Q: What surface of the target does this binder cover?

A: The target is a DUF4318 domain-containing protein from Bacillota, possibly just one domain of it. The binder, a nanobody, lies across a set of strands and their neighbouring loops. The structures and outcomes here are all computed, with no binding measurements behind them.

Q: The target sequence is: MAIFKKEVFNMFSKDRFVIELDDRYFNQKDLINAACGYLNNQGKKCEIVNIYTLLIDGKKYSATERNLNMGGVPLQQVIVKEIKN

The starting nanobody is: QLQLVETGGGLVKPGGSLRLSCVVSGFSVYLYRMAWVRQAPGKELEWVSDIIALIDETYYADSVKGRFTISTDNAKNTLYLQMSSLKPEDTAVYYCARRDVGEPNRYAYWGQGTQVTVSS

Predicted complex (target, then binder):
Amino acid sequence: MAIFKKEVFNMFSKDRFVIELDDRYFNQKDLINAACGYLNNQGKKCEIVNIYTLLIDGKKYSATERNLNMGGVPLQQVIVKEIKN
Amino acid sequence: QLQLVETGGGLVKPGGSLRLSCVVSGFSVYLYRMAWVRQAPGKELEWVSDIIALIDETYYADSVKGRFTISTDNAKNTLYLQMSSLKPEDTAVYYCARRDVGEPNRYAYWGQGTQVTVSS
Repeated sequence: MAIFKKEVFNMFSKDRFVIELDDRYFNQKDLINAACGYLNNQGKKCEIVNIYTLLIDGKKYSATERNLNMGGVPLQQVIVKEIKN
Repeated sequence: QLQLVETGGGLVKPGGSLRLSCVVSGFSVYLYRMAWVRQAPGKELEWVSDIIALIDETYYADSVKGRFTISTDNAKNTLYLQMSSLKPEDTAVYYCARRDVGEPNRYAYWGQGTQVTVSS
């Protein structure tokens, strides 16, 4: 089950969100493809610009991995952060 | 054929500075997440810093924030680590690597390393 979360960086005054996909991915291309597919399934218009960049509803976002140590198997997250001009 | 070659290590006094270089052939440092990792004697590998030049993003371990700066020269296909305010605990072999995903500290390709020794 994929989970969508919104995070706010006080220092940067911009939003980012977190995707937790159903599967674990072992290369960036597969990870970003899965994240983009998830967002499309949620009703967003998502396209891959490059292996670290998504276009979501007309705005560019970076897509990078974060692993949270949960006392066992790390939780693989995709941090989706808006790229400002 | 992929090759990563680290240079610039040496002996420095506490408070000193060094710049490490990693010359890469076989792939572009601009297009992939690149990392510096280090291993002190008898210790496990420790992640130091990442850069994703393609999206202009850098990341640092808490232990080196404010003292180390990661950068690339994409025309020379070279990764750098500028180290300042060096401490004895920074003593380690420093490796340049291409980082992958799926596991914490997953690295696809490695250099041979360069020794940094911080000692009075």

Numbering each chain sequentially, without an antibody scheme, where do they meet?

A: CDR1 and CDR2 gather around target Asn50, Ile51 and Tyr52, with CDR2 also reaching Ser62. CDR3 lies against the target loop from Arg24 to Asn27 and the strand bearing Glu65 and Asn67.

Q: What happens with Arg33Phe, Glu103Ala and Arg106Tyr?

A: Arg33 in CDR1 makes a backbone hydrogen bond to target Tyr52, while Glu103 and Arg106 in CDR3 only graze the area around target Phe26. The candidate is a poorer predicted binder. It has no reliable placement on the target, and the effects of removing the three charges cannot be separated.

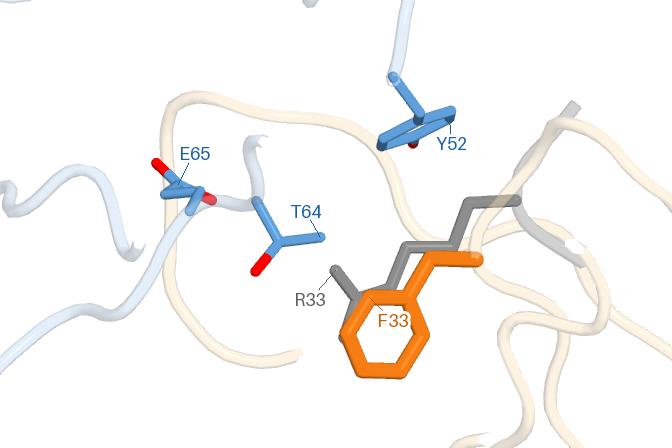
Arg33Phe is shown with the old side chain in gray, the new one in orange, and target Tyr52, Thr64 and Glu65 in blue. Each close-up shows one of several predicted models, with close polar atoms joined by dashes; the text counts only contacts that most of the models share.

Q: How about Tyr32Asp, Ile55Leu and Gly102Asn?

A: Tyr32 rests on target Ile51 and Ile55 on target Tyr52, while the Gly102 backbone hydrogen-bonds to target Arg24 and Glu65. This is a large predicted loss, leaving the binder's position uncertain. Glycine may allow a backbone shape that asparagine strains, although losing the tyrosine ring could also matter.

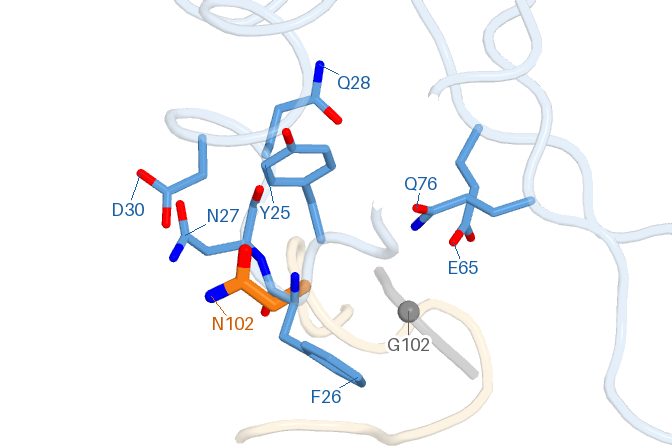
Gly102Asn is overlaid on the earlier pose, near target Tyr25, Phe26 and Glu65.

Q: And Leu54Trp with Tyr59Val, both in CDR2?

A: Leu54 lies against target Asn50, and Tyr59 brushes target Thr64. The pair is predicted to be damaging. One side chain grows as the other shrinks, but there are no dependable contacts to show which is responsible.

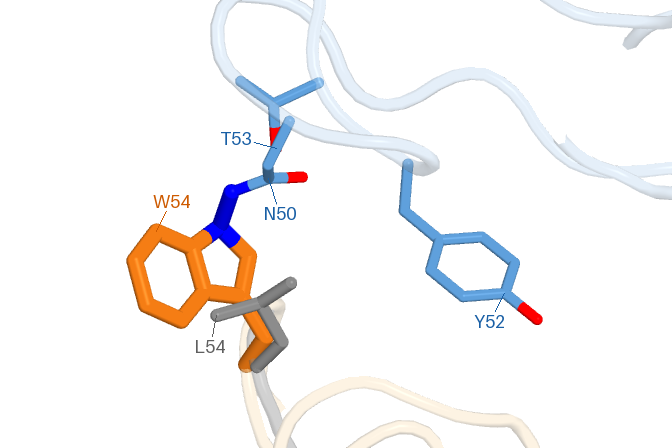
Leu54Trp appears beside target Asn50, Tyr52 and Thr53.

Q: What do Arg33Pro and Glu103Tyr do together?

A: Arg33 has its backbone bond to target Tyr52, and Glu103 sits loosely by target Arg24, Phe26, Glu65 and Asn67. The candidate is less likely to bind, by the model. No clear arrangement emerges, so the result speaks only to this pairing in the starting nanobody.

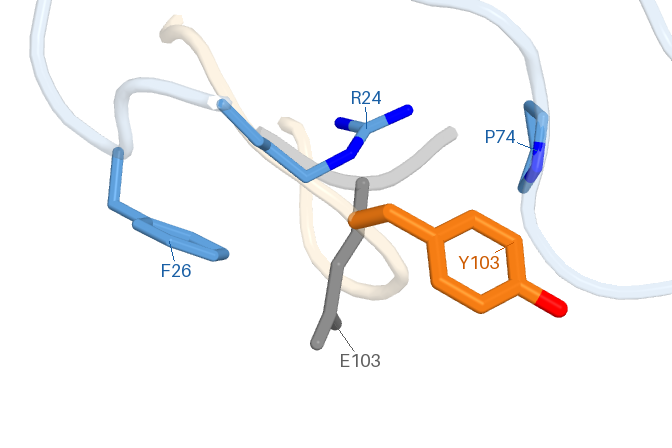
Glu103Tyr is drawn with target Arg24, Phe26 and Pro74.

Q: What if CDR3 takes Val101Gly and Pro104Gly?

A: Val101 nestles against target Phe26, Asn27 and Glu65, and Pro104 against target Asn67 and Pro74. The change is predicted to destabilize the complex greatly, and the binder cannot be placed with confidence. The glycines probably both remove packing surface and make the loop floppier.

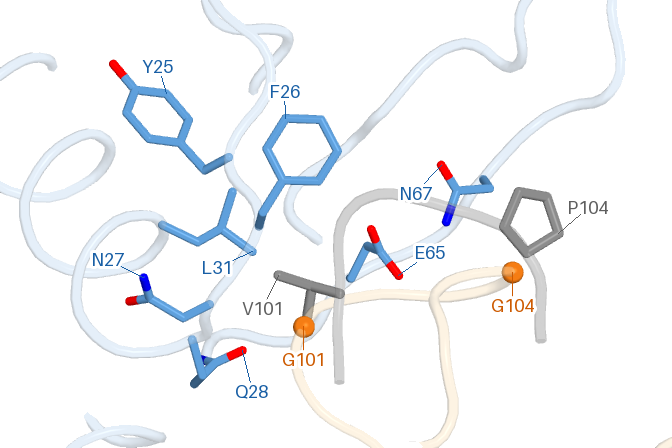
Val101Gly and Pro104Gly are overlaid on the earlier pose, by target Phe26, Glu65 and Asn67.

Q: How do Leu54Ile and Gly102Glu fare?

A: Leu54 contacts target Asn50, and Gly102 bonds through its backbone to target Arg24 and Glu65. The result is a predicted loss, with no trustworthy geometry. Glutamate might crowd the site or repel target Glu65, though this candidate does not isolate it.

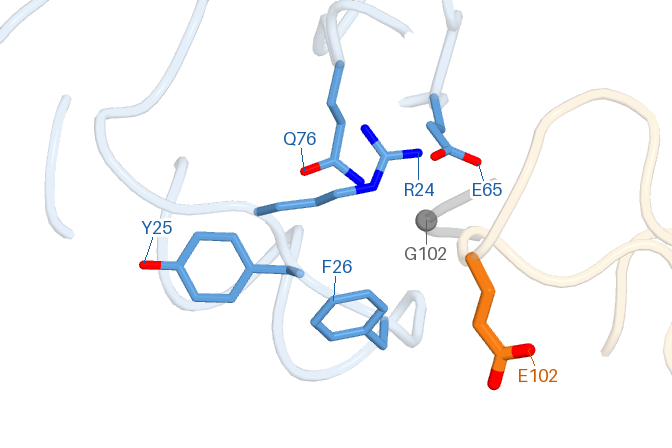
Gly102Glu is shown among target Arg24, Phe26 and Glu65.

Q: What about Ile55Val with Glu103Tyr?

A: Ile55 leans on target Tyr52, while Glu103 has only glancing contacts. This is a better predicted binder, and it becomes the working design. Val55 keeps target Tyr52 and adds Ser62 and Ile83, and Tyr103 settles against target Arg24, Phe26 and Pro74, surfaces that plausibly suit a ring. Binder Ile52 also gains target Thr64, and binder Arg106 hydrogen-bonds to the target Phe26 backbone. Either substitution, or both, may supply the benefit.

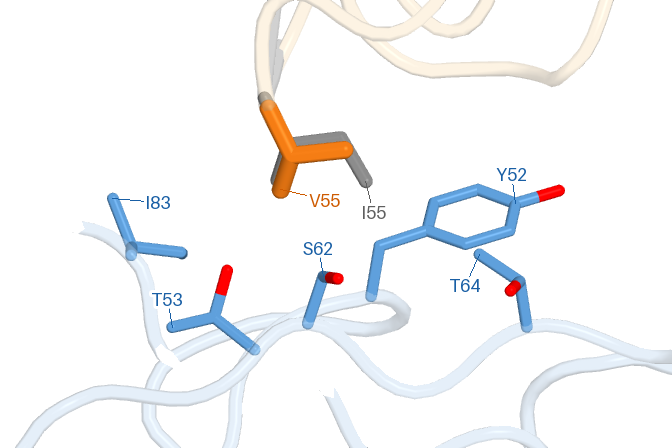
Ile55Val appears with target Tyr52, Ser62 and Ile83.

Q: From there, what follows from Val55Trp, Tyr103Met and Arg106Tyr?

A: All three old residues hold contacts just described, Val55 around target Tyr52 and the others at target Phe26. The candidate is far less likely to bind, by the model, and its placement is unresolved. Tryptophan may be too bulky for the valine's space, while CDR3 may lose its hold on the target loop.

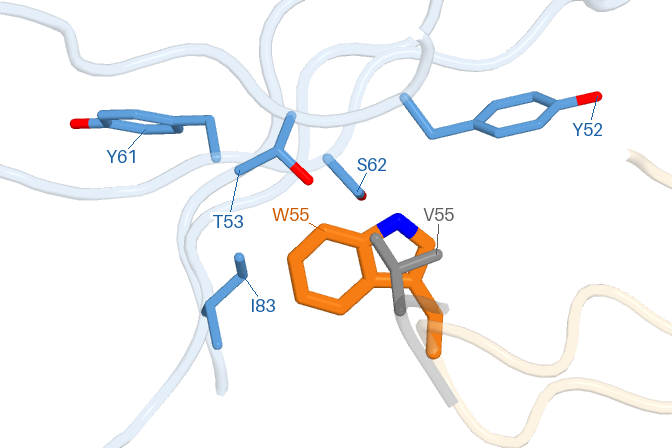
Val55Trp is drawn beside target Tyr52, Ser62 and Ile83.

Q: And Tyr103Asp alone?

A: Tyr103 lies against target Arg24, Phe26 and Pro74. Replacing it is predicted to be damaging. Aspartate finds no lasting contact, and binder Arg106 loses its hydrogen bond, although binder Val101 gains target Gln28. A short, charged side chain seems unable to replace the ring's packing.

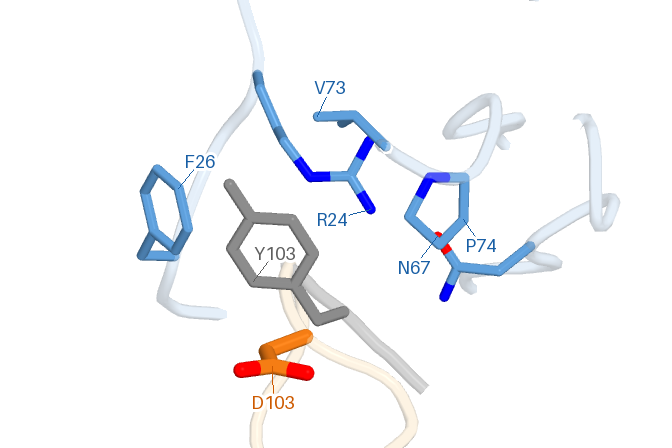
Tyr103Asp is shown near target Arg24, Phe26 and Pro74.

Q: What does Tyr103Trp do?

A: It replaces the same ring between target Arg24, Phe26 and Pro74, and gives a poorer predicted binder. Tryptophan keeps only Pro74. Binder Val101 gains target Gln28, but Gly102 loses backbone bonds to target Arg24 and Tyr25, and Pro104 leaves target Asn67. The larger ring probably displaces its neighbours.

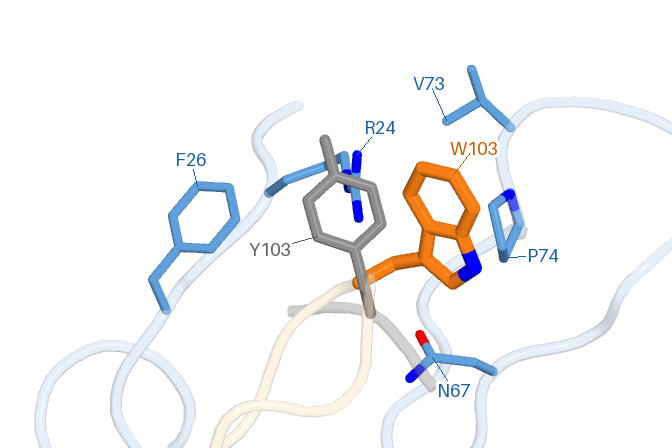
Tyr103Trp appears with target Arg24, Phe26, Asn67 and Pro74.

Q: Suppose Val101Leu accompanies Tyr103Asp?

A: Val101 touches target Phe26, Asn27 and Glu65, and Tyr103 shares Phe26. The pair is predicted to destabilize the complex. Leucine reaches target Leu31, but aspartate again has no steady partner, and hydrogen bonds to the backbone of target Tyr25 and Phe26 disappear. Losing the tyrosine is the likely cause.

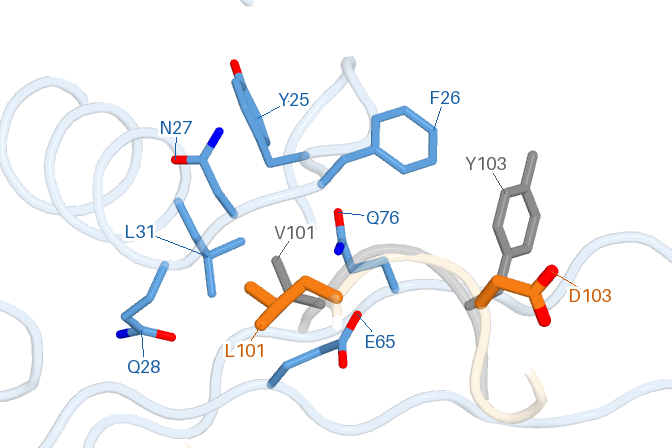
Val101Leu and Tyr103Asp are shown with target Phe26, Leu31 and Glu65.

Q: And Val101Leu by itself?

A: Valine has those same contacts with target Phe26, Asn27 and Glu65. Leucine is predicted to be tolerated, with little change, and is not kept. It adds target Gln28 and Leu31 while binder Arg106 loses its hydrogen bond, so the effects may cancel. This also points to aspartate in the previous candidate.

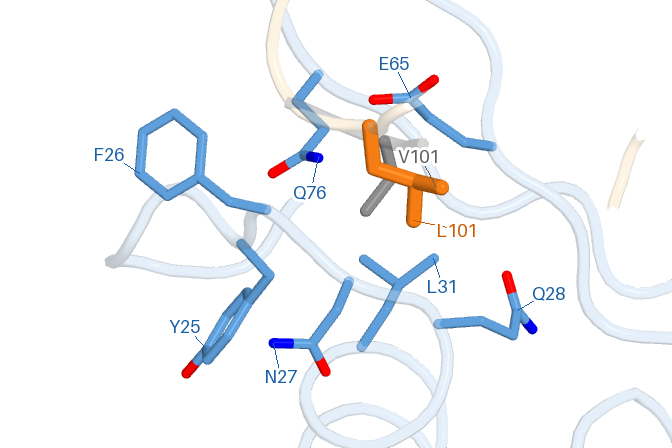
Val101Leu is drawn among target Phe26, Gln28 and Leu31.

Q: What about Leu31Trp in the binder's CDR1?

A: This leucine only skims target Ile51 and Tyr52. The candidate is about as likely to bind, by the model, so the working design stands. Tryptophan meets target Asn50, suggesting there is room for bulk here but little reward.

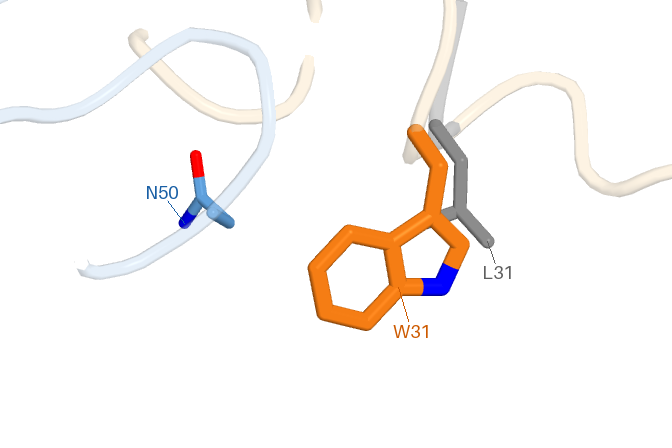
Binder Leu31Trp appears beside target Asn50.

Q: How does Glu57Leu turn out?

A: Glu57 in CDR2 hydrogen-bonds to Ser62 on a target strand. The substitution is predicted to be severely damaging, and no convincing complex remains. Leucine's side chain cannot hydrogen-bond and carries no charge, so this spot probably needs a polar partner.

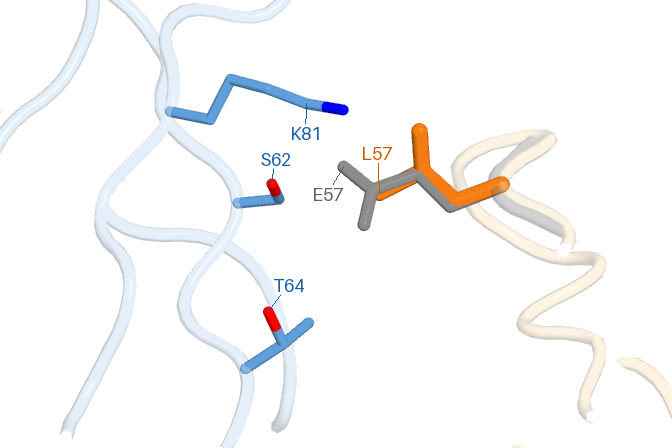
Glu57Leu is overlaid on the earlier pose, near target Ser62, Thr64 and Lys81.

Q: What comes of Tyr32His, Asp100Gln and Val101Phe?

A: Tyr32 rests on target Ile51, Asp100 grazes target Phe26 and Glu65, and Val101 contacts those two and Asn27. The combination is a predicted gain, and all three carry forward. Phe101 spreads across target Tyr25, Phe26, Asn27, Gln28, Leu31 and Glu65, whereas His32 and Gln100 hardly touch the target. That suggests the ring matters most, without isolating it. The backbone bond to target Tyr52 passes from binder Arg33 to binder Leu31, while Gly102 loses its bond to target Tyr25 and Tyr103 leaves target Arg24.

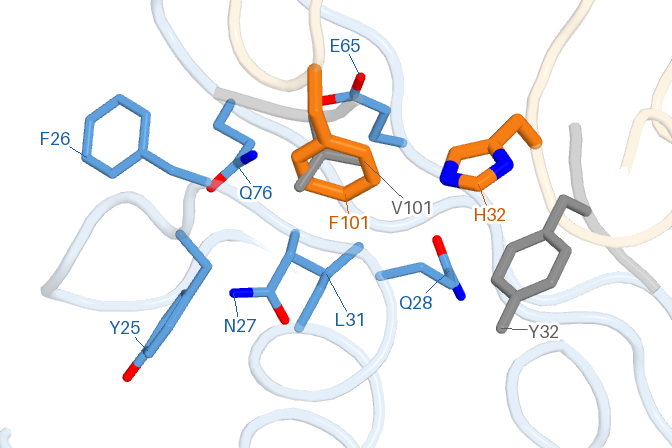
Val101Phe and Tyr32His are shown with target Tyr25, Phe26, Leu31 and Glu65.

Q: What does Arg33Pro do on its own here?

A: Arg33 now hydrogen-bonds to the backbone of target Glu65. Proline is predicted to be advantageous and joins the working design. It scarcely contacts Glu65, but the binder shifts. Binder Leu31 trades its bond to target Tyr52 for packing, Ile52 moves from target Tyr52 and Thr64 to Arg66, and Leu54 gains target Ser62. The benefit probably comes from this reseating. The same substitution is part of an earlier predicted loss, so its effect appears to depend on the surrounding sequence.

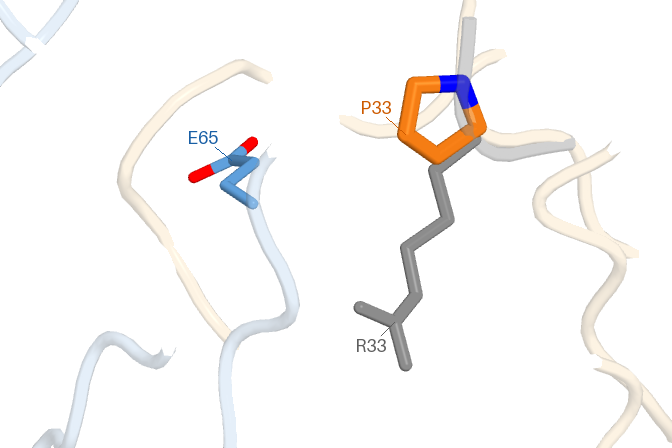
Arg33Pro appears near target Glu65, with the old binder overlaid on the new pose.

Q: How about Asp56Ile, Gly102Ala and Tyr103Asp?

A: Asp56 forms a salt bridge with target Lys81, Gly102 bonds to target Arg24 and Glu65, and Tyr103 rests on target Phe26. This is a much poorer predicted binder, with no settled position. Removing a charge pair and a ring while crowding the glycine site could each contribute.

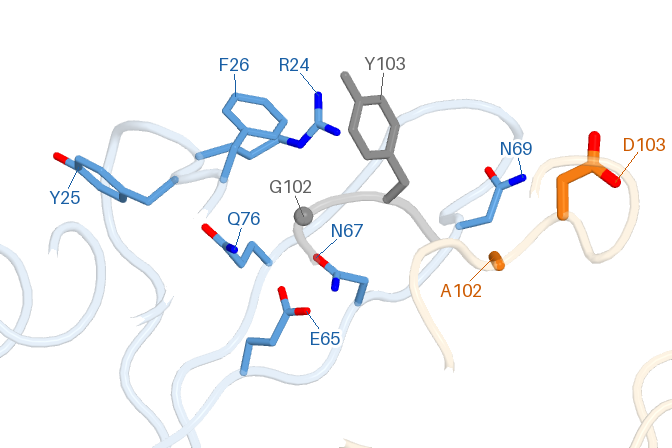
Gly102Ala and Tyr103Asp are overlaid on the earlier pose, by target Arg24, Phe26 and Glu65.

Q: What if Phe101Val restores the original residue?

A: Phe101 spans target Tyr25 through Gln28, plus Leu31 and Glu65. The reversal is a large predicted loss. Valine holds only target Phe26, Asn27 and Gln28, and the binder shifts, bringing His32 and Pro33 onto target Tyr52 and taking Ile52 off target Arg66. This single substitution supports the ring as an anchor in the working design.

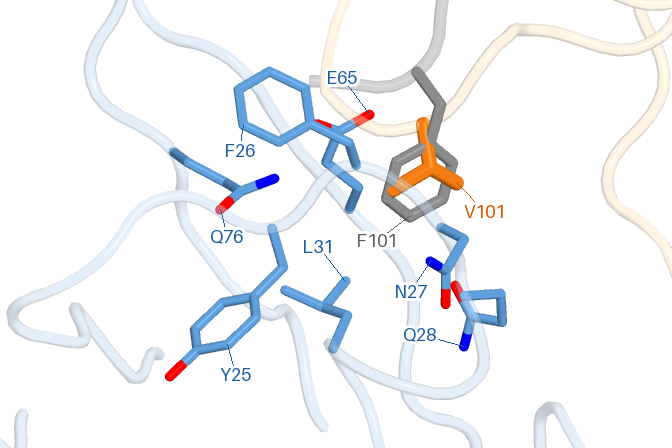
Phe101Val is drawn among target Tyr25, Phe26, Gln28 and Leu31.

Q: And Phe101Asn, Pro104Gln and Asn105Ile?

A: Phe101 covers that same patch, Pro104 lies against target Asn67, Leu68, Asn69 and Pro74, and Asn105 just brushes target Asn69. Together they are predicted to destabilize the complex severely, leaving the new contacts uncertain. Flexible polar side chains probably cannot replace the packing of the two rings.

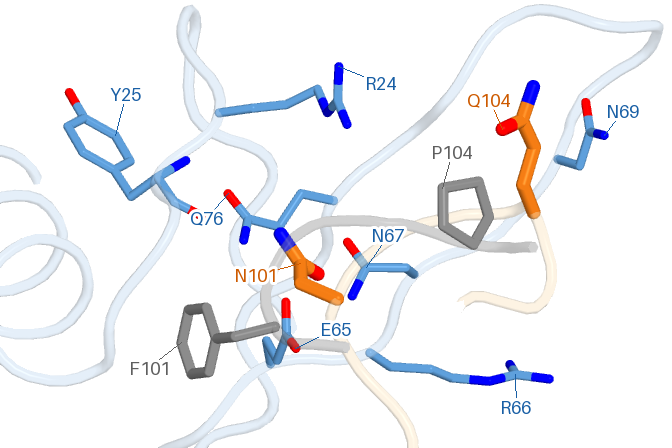
Phe101Asn and Pro104Gln are overlaid on the earlier pose, near target Tyr25, Glu65 and Asn67.

Q: Which design comes out best overall?

A: The one carrying Tyr32His, Arg33Pro, Ile55Val, Asp100Gln, Val101Phe and Glu103Tyr. It is a far better predicted binder than the start, with a confidently modelled interface.

Its sequence is: QLQLVETGGGLVKPGGSLRLSCVVSGFSVYLHPMAWVRQAPGKELEWVSDIIALVDETYYADSVKGRFTISTDNAKNTLYLQMSSLKPEDTAVYYCARRQFGYPNRYAYWGQGTQVTVSS

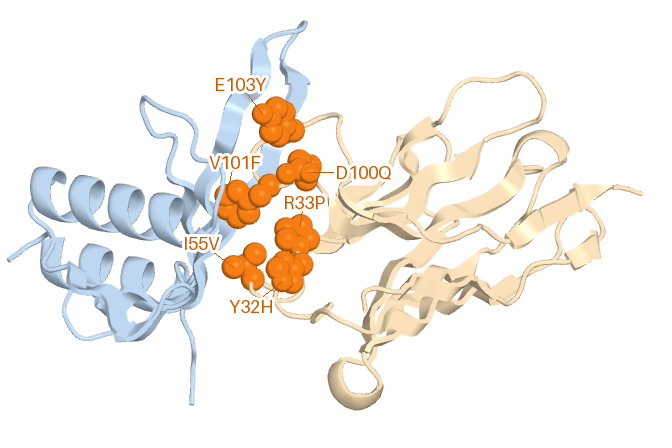
The whole final complex shows the target in pale blue and the binder in pale orange, with side chains that differ from the start as orange spheres.

Q: What does this target want from a binder?

A: In CDR3, the predictions favor phenylalanine at 101, covering target Tyr25 through Gln28, and tyrosine at 103 against target Phe26, where both aspartate and tryptophan do worse. They also favor keeping Gly102 for its backbone bonds and Pro104 for packing around target Asn67 and Pro74, though these two change only alongside other substitutions.

In CDR2, the favored design lays aliphatic Ile52, Leu54 and Val55, along with Tyr59, on the target strands. Acidic residues sit beside them, with Asp56 forming a salt bridge to target Lys81 and Glu57 now forming one to target Arg16. In CDR1, proline at 33 is favored only in the later sequence context.

The predictions argue against putting leucine in place of Glu57 or shrinking Phe101 and, less directly, against tryptophan at 54 or 55 and any added side chain at 102.